# Reading a Predicted Interface: A Minibinder on a Pepper LEA-2 Domain Protein

The target is a late embryogenesis abundant protein, LEA-2 subgroup domain-containing, from *Capsicum*.

Target sequence: MKGKEMKPILKIVSLQLPKGLEVTNTTMLGNWLLNISITNPNDDYGINFMEQKLVISYENNHLAKDVIGPFRMPKRNSTFVFVNVTTAPETVVNKSILEEAEADRNSDRILIFFVRINMRYEYVYPGYSNQEKMRLYCYDLKVQFGNDPKDKAELIEPEKINYAGTVL

Starting binder, 65 residues: VEEVIAAVEAEIEANKNGDDPEKLKRLQRLHAYMVGTYERGENDDATDEEFAADMRVLLEFIAAA

Backbone model:
């Protein structure tokens, strides 16, 4: 007898910008390193993850995009997924947003980012297949910068990130 | 989508003279994200209805906090 399907649990464990964030006249350049915890809480199902799409945003601008997977997870398993992505070279950010970001960084040393993860996966059980889509929004990613914009920056208070998701 | 954008704008208006500036900033960031994403057609595989539903969930989360 198989139990009820349970959604995978995803958390951003850490986010780092090893060389900080360079704010230019036209964009925000960074190398983003994320460590993401994924848990399959099901007692009866494995999960096959297809390609997940990850987007890092600042206000109304998508700065970096990556694809995670595919990969498989056994039942009752947790793993870490590491993302290494750089601001897309074609990214253009409005001048007023760049000025606001620099002012906030100079004042508080904190910028707030948004991560969206579009997930596609299927539950695995003998003689059974059920595919799902889920969009996970990770809101209020507080990234703390050093005095020098090129110093390593990192996510603080990861436990305070707000998660909202919709299963399709 | 326009309905959810209007709802976010109403929450911003309701909070602009309030005593919770952090909530106001969160609403303003949500508004910027929604408008920018929608205007550029950057919903990724989401329909307008799905995007609106997602954004309403985020609005409700922020408004309840």
């Amino acid at each position: 007898m198989k139990g009820k399907e349970m959604k995978p649990i995803l958390k951003i464990v850490s986010l780092q910008l090893p060389k900080g964030l360079e704010v230019t006249n036209t964009t925000m350049l960074g190398n983003w390193l994320l460590n993401i915890s994924i848990t399959n809480p099901n007692d009866d199902y494995g999960i096959n993850f297809m390609e997940q799409k990850l987007v890092i945003s600042y206000e109304n601008n998508h700065l970096a995009k990556d694809v995670i997977g595919p990969f498989r997870m056994p039942k009752r398993n947790s793993t870490f997924v590491f993302v290494n992505v750089t601001t897309a070279p074609e990214t253009v950010v409005n001048k007023s947003i760049l000025e606001e970001a620099e002012a906030d960084r100079n004042s508080d040393r904190i910028l707030i980012f948004f991560v969206r993860i579009n997930m596609r996966y299927e539950y695995v059980y003998p003689g059974y297949s059920n595919q799902e889509k889920m969009r996970l929004y990770c809101y209020d990613l507080k990234v703390q910068f050093g005095n020098d914009p090129k110093d390593k920056a990192e996510l603080i208070e990861p436990e305070k990130i707000n998660y909202a998701g919709t299963v399709l | 989508v326009e309905e959810v954008i209007a709802a976010v704008e109403a929450e911003i208006e309701a909070n602009k003279n309030g005593d919770d500036p952090e909530k106001l900033k969160r609403l303003q960031r949500l508004h910027a994200y929604m408008v920018g994403t929608y205007e550029r057609g950057e919903n990724d595989d989401a329909t307008d209805e799905e995007f609106a539903a997602d954004m309403r969930v985020l609005l409700e989360f922020i408004a309840a906090a």

Everything here is computed, not measured: a structure prediction model supplies the poses, and each effect on binding is a call based on how that model scores the interface.

## The loop after helix 2 and the far end of helix 3

The first candidate carries D45E, a swap in the binder loop that joins helices 2 and 3. It is computed to be neutral, so the starting design remains the current lead. D45 has no steady partner on the target. E45 gains a hydrogen bond from its backbone to the target's R135, yet the score hardly responds. Aspartate and glutamate carry the same negative charge, so the swap probably changes little that matters here.

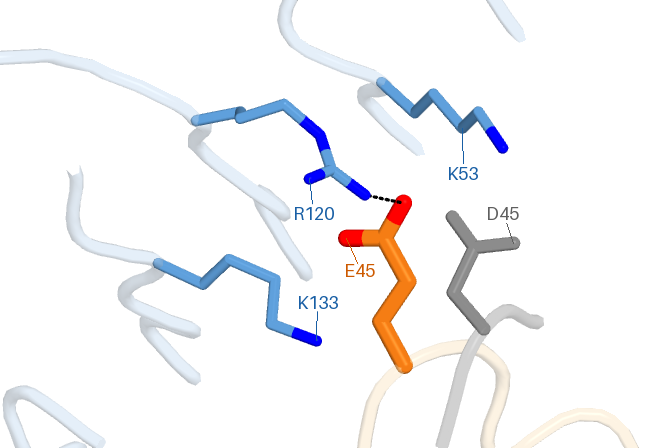
The D45E swap, with the old side chain in gray, the new one in orange, and the target's K53, R120 and K133 in blue. In every panel, a dashed line is a polar contact in that particular model; only those that persist from model to model count as bonds in the text.

Next comes F61W, on the binder's helix 3. By the score it is level with the current lead, and F61 stays. The phenylalanine rests against the target's N162, while the larger tryptophan only grazes N162 and Y163. Elsewhere, the binder's D44 trades its salt bridge with the target's R116 for one with K53. Both side chains at 61 are large and aromatic, and neither seems to find much to hold, which may be why the exchange costs so little.

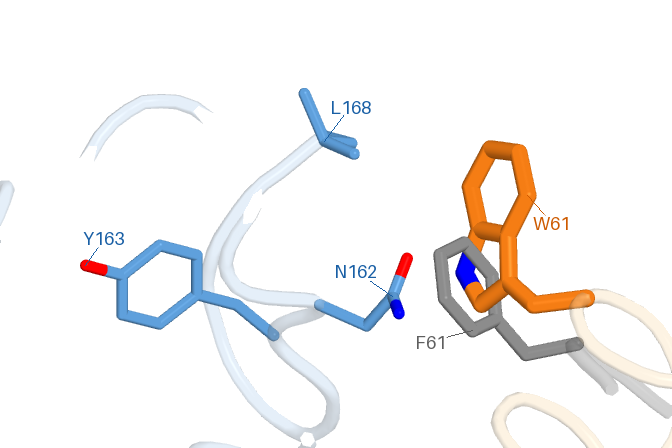
The F61W swap near the target's N162, Y163 and L168.

## Along helix 2

The next candidate pairs A32E + R40Y, both on the binder's helix 2. The pair is a predicted loss, and the current lead is unchanged. Before the swaps, A32 lightly touches the target's E59 and N60, and the side chain of R40 hydrogen-bonds to the backbone of N60. Afterward the model offers no placement it trusts, so new contacts can't be read. Putting a glutamate near the target's E59 brings like charges together, a plausible part of the cost, but the pair can't be split into separate effects.

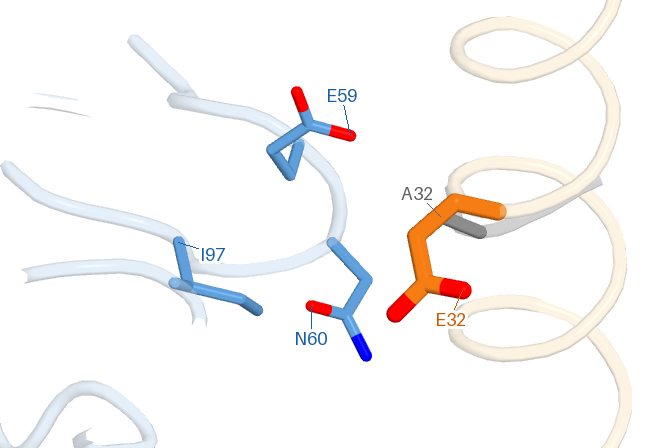
The A32E swap beside the target's E59, N60 and I97.

R29K is a single swap, also on helix 2. It is computed to be unfavorable, and R29 is kept. The arginine lies against the target's I112 and forms a salt bridge with D140. The lysine turns to a different set of partners: it hydrogen-bonds to Y58, sits against E59, and forms salt bridges with E59, E100 and D104. Its positive charge is intact and its new partners are numerous, yet the score falls. Charge alone, then, does not appear to replace what the arginine does beside I112 and D140.

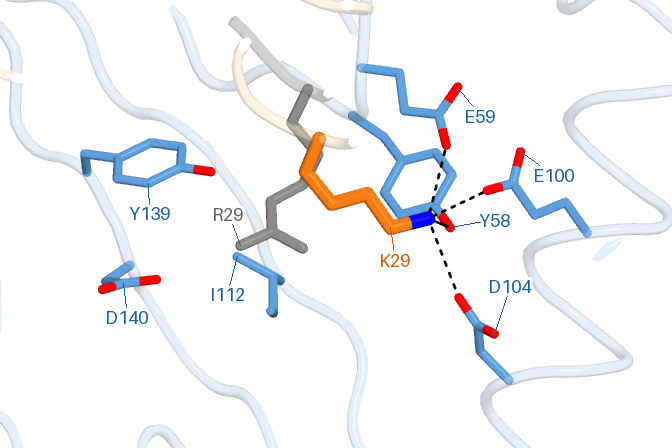
The R29K swap, with the target's Y58, E59, E100, D104, I112, Y139 and D140.

Another pair on this helix is R26E + R40Y. By the score it is far inferior to the current lead, which stays put. R26 makes a backbone hydrogen bond to the target's Y139, and its side chain forms a salt bridge with D140; R40 holds the backbone of N60. With both swapped, the predicted pose is too uncertain to interpret. Glutamate at 26 would set a negative charge near the negative D140, a likely source of trouble, though R40Y may share the blame.

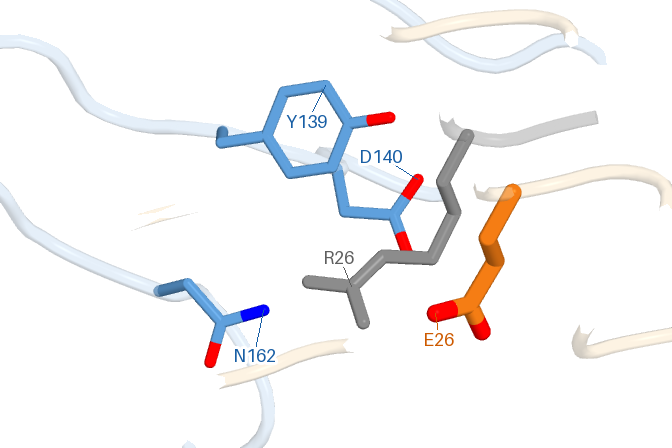
The R26E swap near the target's Y139, D140 and N162.

Y33W + M55E reaches across two binder helices, with Y33 on helix 2 and M55 on helix 3. The result is a large predicted loss, and neither swap is carried forward. In the current lead, Y33 nestles among the target's S57, F114 and Y137, and M55 also rests on Y137. The model can't settle on a pose for the new pair. E55 puts a charge where an uncharged side chain met a tyrosine, which may hurt, but the share owed to W33 is unknown.

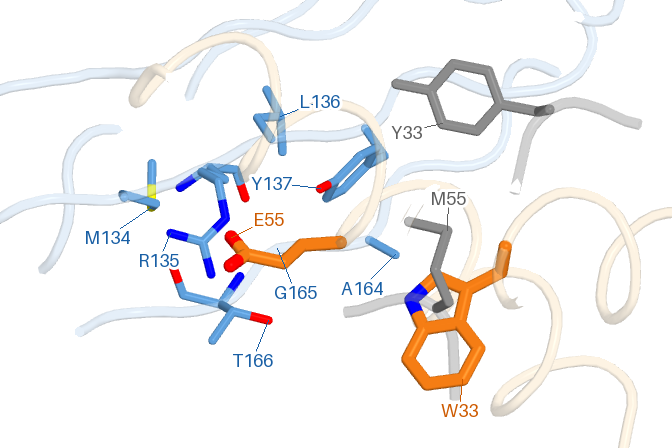
The Y33W + M55E swaps, laid onto the earlier design's pose, with the target's M134, R135, L136, Y137, A164, G165 and T166.

R29E returns to a position already seen, this time reversing its charge. It is computed to be strongly unfavorable, and R29 remains. The arginine's contact with the target's I112 and its salt bridge with D140 have no dependable replacement, because the predicted pose is not trustworthy. A negative side chain facing D140 should repel where the arginine attracts. That fits a heavier penalty than lysine brought at the same position.

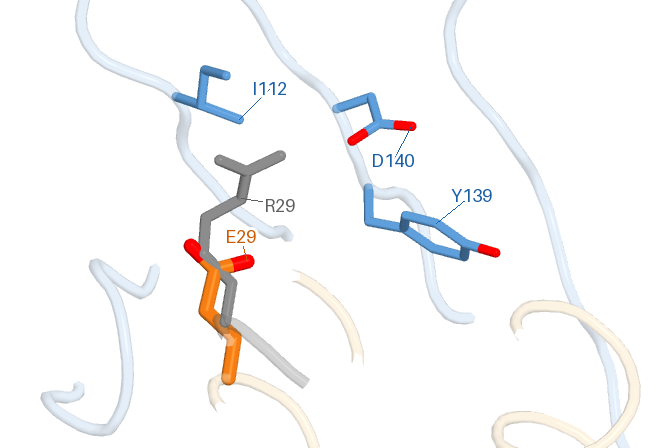
The R29E swap beside the target's I112, Y139 and D140.

## The middle of helix 3

L58I exchanges one greasy side chain for another of the same size but a different shape, on the binder's helix 3. It is a large predicted gain, and I58 becomes part of the current lead. L58 sits against the target's F114 and A164; I58 keeps A164, gives up F114, and adds Y137 and Y139. Nearby, R26 now rests on D140 but loses its backbone hydrogen bond to Y139, and F61 moves from N162 to A164. The isoleucine's shape may suit the two tyrosines better, but contacts this modest don't fully explain so large a change.

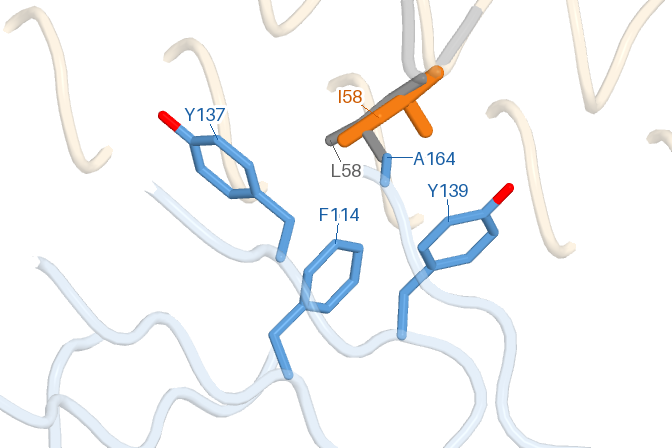
The L58I swap among the target's F114, Y137, Y139 and A164.

## The loop again, at E42 and D44

E42R is a swap at the start of the binder loop, and the current lead it is tested on now includes I58. By the score it is far inferior, so E42 stays. The glutamate's side chain hydrogen-bonds to the target's H62 and rests on it, while its backbone bonds to R116. R42 finds no steady partner, and the whole pose shifts. With the shift, R29 loses its salt bridge with D140 and Y33 loses S57 and H62; K25 gains a salt bridge with D108, and V57 now rests on A164. A positive side chain near the target's positive R116 is a reasonable suspect.

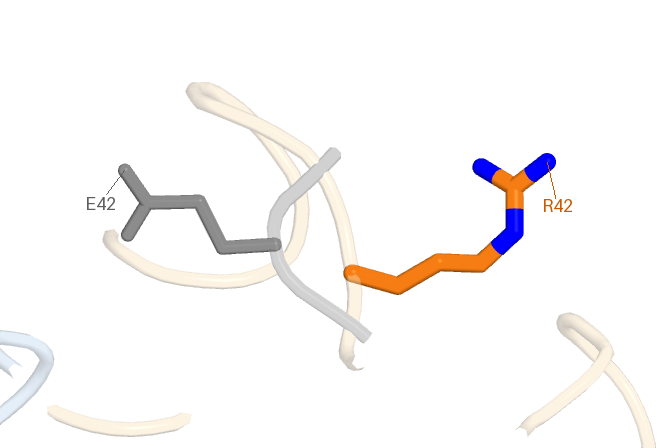
The E42R swap, with the old binder laid onto the new pose; no target residue is close enough to be drawn.

L30N + D44E joins a helix 2 swap to one in the loop. The pair is computed to be strongly unfavorable, and the current lead holds. L30 only brushes the target's F114, and D44 forms a salt bridge with R116. No reliable pose emerges for the new side chains. Asparagine is polar where leucine is greasy, which could weaken the contact near F114; glutamate keeps the charge of D44 but is longer. Which swap does the damage is not something this candidate can tell.

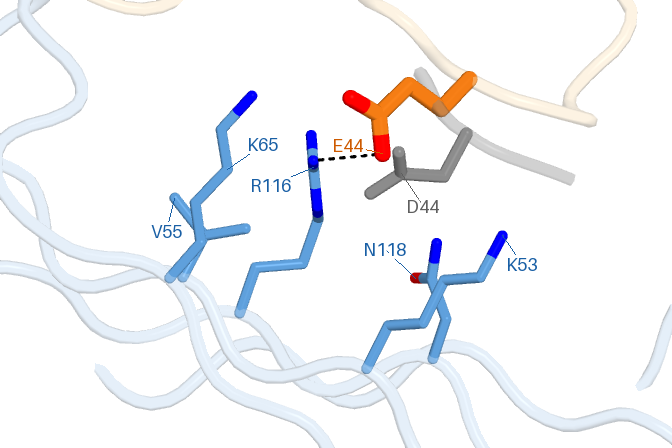
The D44E swap near the target's K53, V55, K65, R116 and N118.

## The two arginines of helix 2, and R40

R26H + R29Q changes both binder arginines that face the target's D140. It brings a large predicted loss, and both arginines are retained. Each of them forms a salt bridge with D140, with R26 also resting on D140 and R29 on I112. H26 still touches Y139 and D140 and hydrogen-bonds to D140; Q29 hydrogen-bonds to the backbones of F113 and D140 and rests on F114. So contacts persist, but the salt bridges are gone. Y33 also loses H62, E50 no longer rests on R135, and the binder's E22 lies near D140 with the same charge. Losing positive charge beside D140 probably matters, though the two swaps can't be weighed separately.

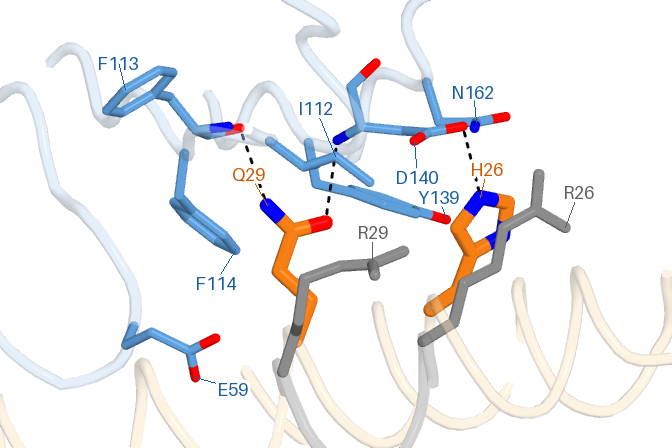
The R26H + R29Q swaps, with the target's E59, I112, F113, F114, Y139, D140 and N162.

R26E now appears on its own. It is computed to be unfavorable, and R26 stays in the current lead. The arginine's salt bridge with the target's D140 gives way to two negative charges side by side. Repulsion is the simplest reading, and because nothing else is swapped, the loss belongs to this position. The earlier pair with R40Y fares worse still, but it was built on a different lead, so the gap between them is only suggestive.

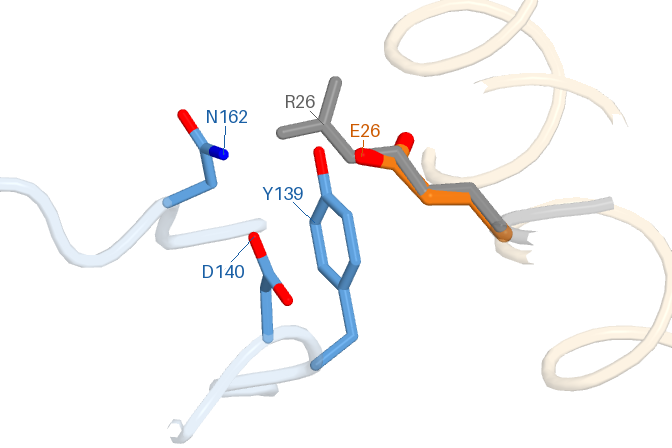
The R26E swap near the target's Y139, D140 and N162.

R40I is likewise a lone swap, farther along helix 2. It is inferior by the score, and R40 is kept. The arginine's side chain hydrogen-bonds to the backbone of the target's N60, whereas the isoleucine barely meets N60 and has no polar group to offer. D45 picks up a hydrogen bond to N118, while E50 no longer rests on R135. The lost hydrogen bond is a likely cause, and the gain at N118 evidently does not make up for it.

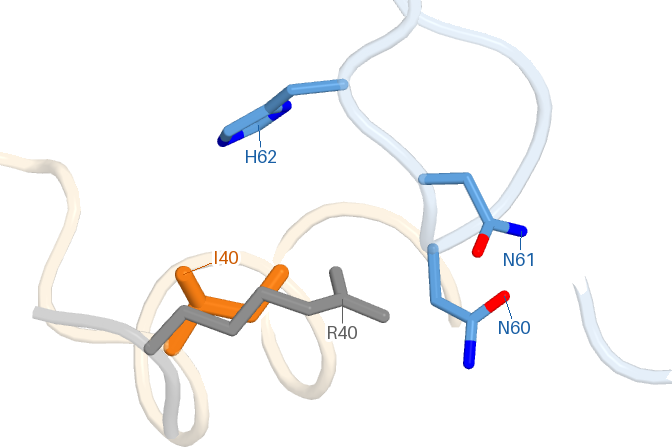
The R40I swap beside the target's N60, N61 and H62.

## Y33 and M55, then N43 and F61

Y33N + M55Q revisits the two positions that meet at the target's Y137. The pair is a large predicted loss, and the current lead is untouched. Y33 here rests on S57, H62, F114 and Y137 and hydrogen-bonds to R116; M55 rests on Y137. The new side chains have no pose the model stands behind. Both are polar, and N33 is also smaller and not aromatic, so poorer packing is a fair guess. Again the two positions change together, leaving their separate costs open.

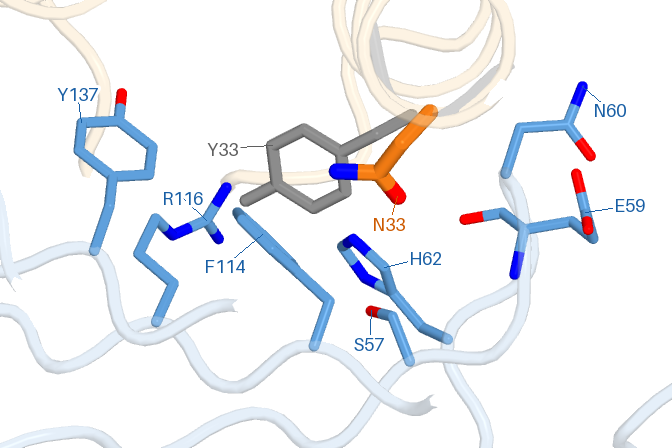
The Y33N swap among the target's S57, E59, N60, H62, F114, R116 and Y137.

N43Q + F61H combines a loop swap with one on helix 3. Together they are computed to be favorable, and both enter the current lead. Q43 only skims the target's R116 and N118, just as N43 does. F61 rests on A164, while H61 merely grazes Y139. D45 exchanges a salt bridge with K53 for a hydrogen bond to N118. These contacts don't account for the gain, and neither swap can claim it. At most, the result suggests that position 61 doesn't need a large greasy side chain.

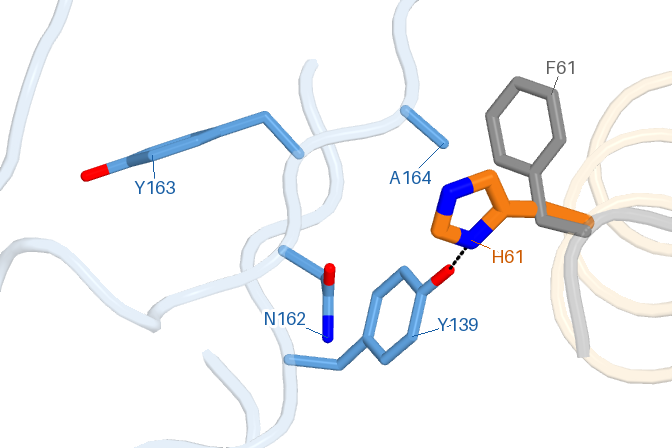
The F61H swap near the target's Y139, N162, Y163 and A164.

## The loop and helix 3 together

Q43Y + V57I starts from the lead that holds Q43, I58 and H61. It is predicted to make no real difference, so Q43 and V57 stay. Y43 gains a hydrogen bond from its backbone to the target's N118, and D44 now rests on K53. V57 and I57 alike just touch A164. Valine and isoleucine are both greasy and close in size, which may explain the quiet at 57, and the new contacts in the loop bring no visible benefit.

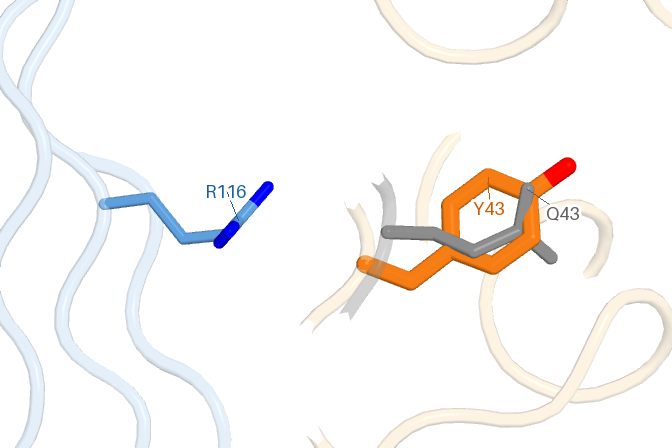
The Q43Y swap beside the target's R116.

R29F + E42R brings together two positions met before. By the score the pair is far inferior, and neither swap is adopted. R29 rests on the target's I112 and pairs with D140; E42 holds H62 and, through its backbone, R116. The model finds no convincing arrangement for the replacements. Phenylalanine can't supply the positive charge that faces D140, but E42R is already heavily unfavorable alone, so the cost of F29 itself remains unclear.

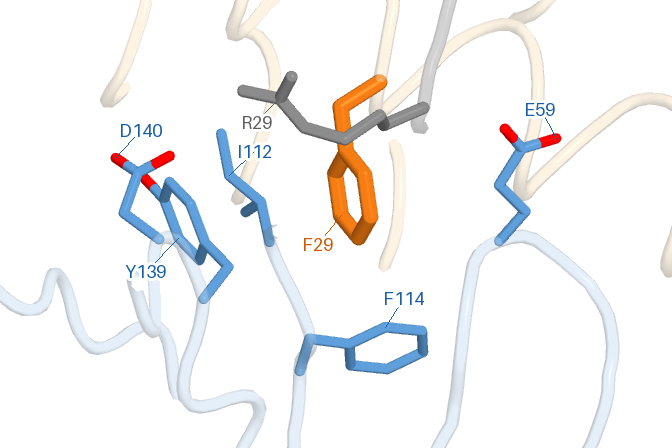
The R29F swap, with the target's E59, I112, F114, Y139 and D140.

## The finished interface

The best design of the run is the starting binder with N43Q + L58I + F61H. By the score it is far superior to the start, and the model is confident in its predicted interface.

Final sequence: VEEVIAAVEAEIEANKNGDDPEKLKRLQRLHAYMVGTYERGEQDDATDEEFAADMRVILEHIAAA

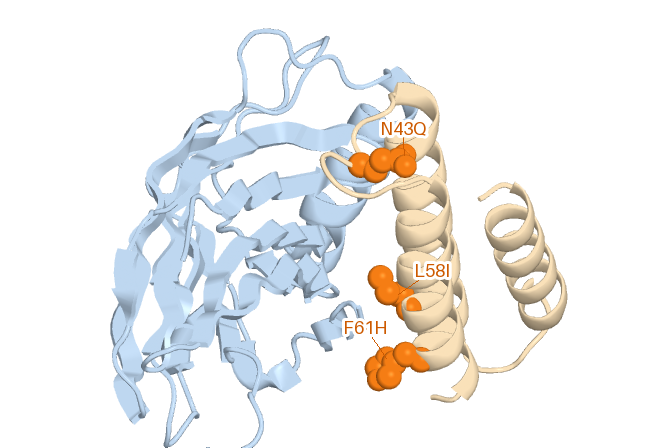
The whole final complex, with the target in pale blue, the binder in pale orange, and the side chains that differ from the start as orange spheres.

## What this target wants from a binder

The predictions favor a positive edge on helix 2, facing the target's D140. Arginine is the best choice tried at 26 and 29. Glutamate loses alone at either position, and lysine loses at 29, so a positive charge there seems necessary but not sufficient. Farther along, R40 reaches the backbone of N60, and a greasy isoleucine is a poor substitute.

In the loop, the predictions favor a glutamate at 42, next to H62 and R116; arginine there is costly on its own. D44 pairs with R116 in the final model, but its only replacement came with L30N, so its importance is unproven. Positions 43 and 45 look more forgiving.

At the center, Y33 and M55 meet the target's Y137. Both pairs of replacements there fail badly, which argues for keeping the two residues without showing which matters more. Position 58 wants a greasy side chain shaped like isoleucine, against Y137, Y139 and A164. Position 61 tolerates tryptophan, and histidine there is part of a winning pair.

Helix 3 also carries E50 and D54, which form salt bridges with the target's R135 in the final model. Neither was swapped, so their value is inferred from contacts alone.

The predictions advise against negative charge near D140 and positive charge near R116. They also caution against counting contacts: R29K gains several and still loses, while N43Q + F61H gains by the score with little to show at the swapped positions.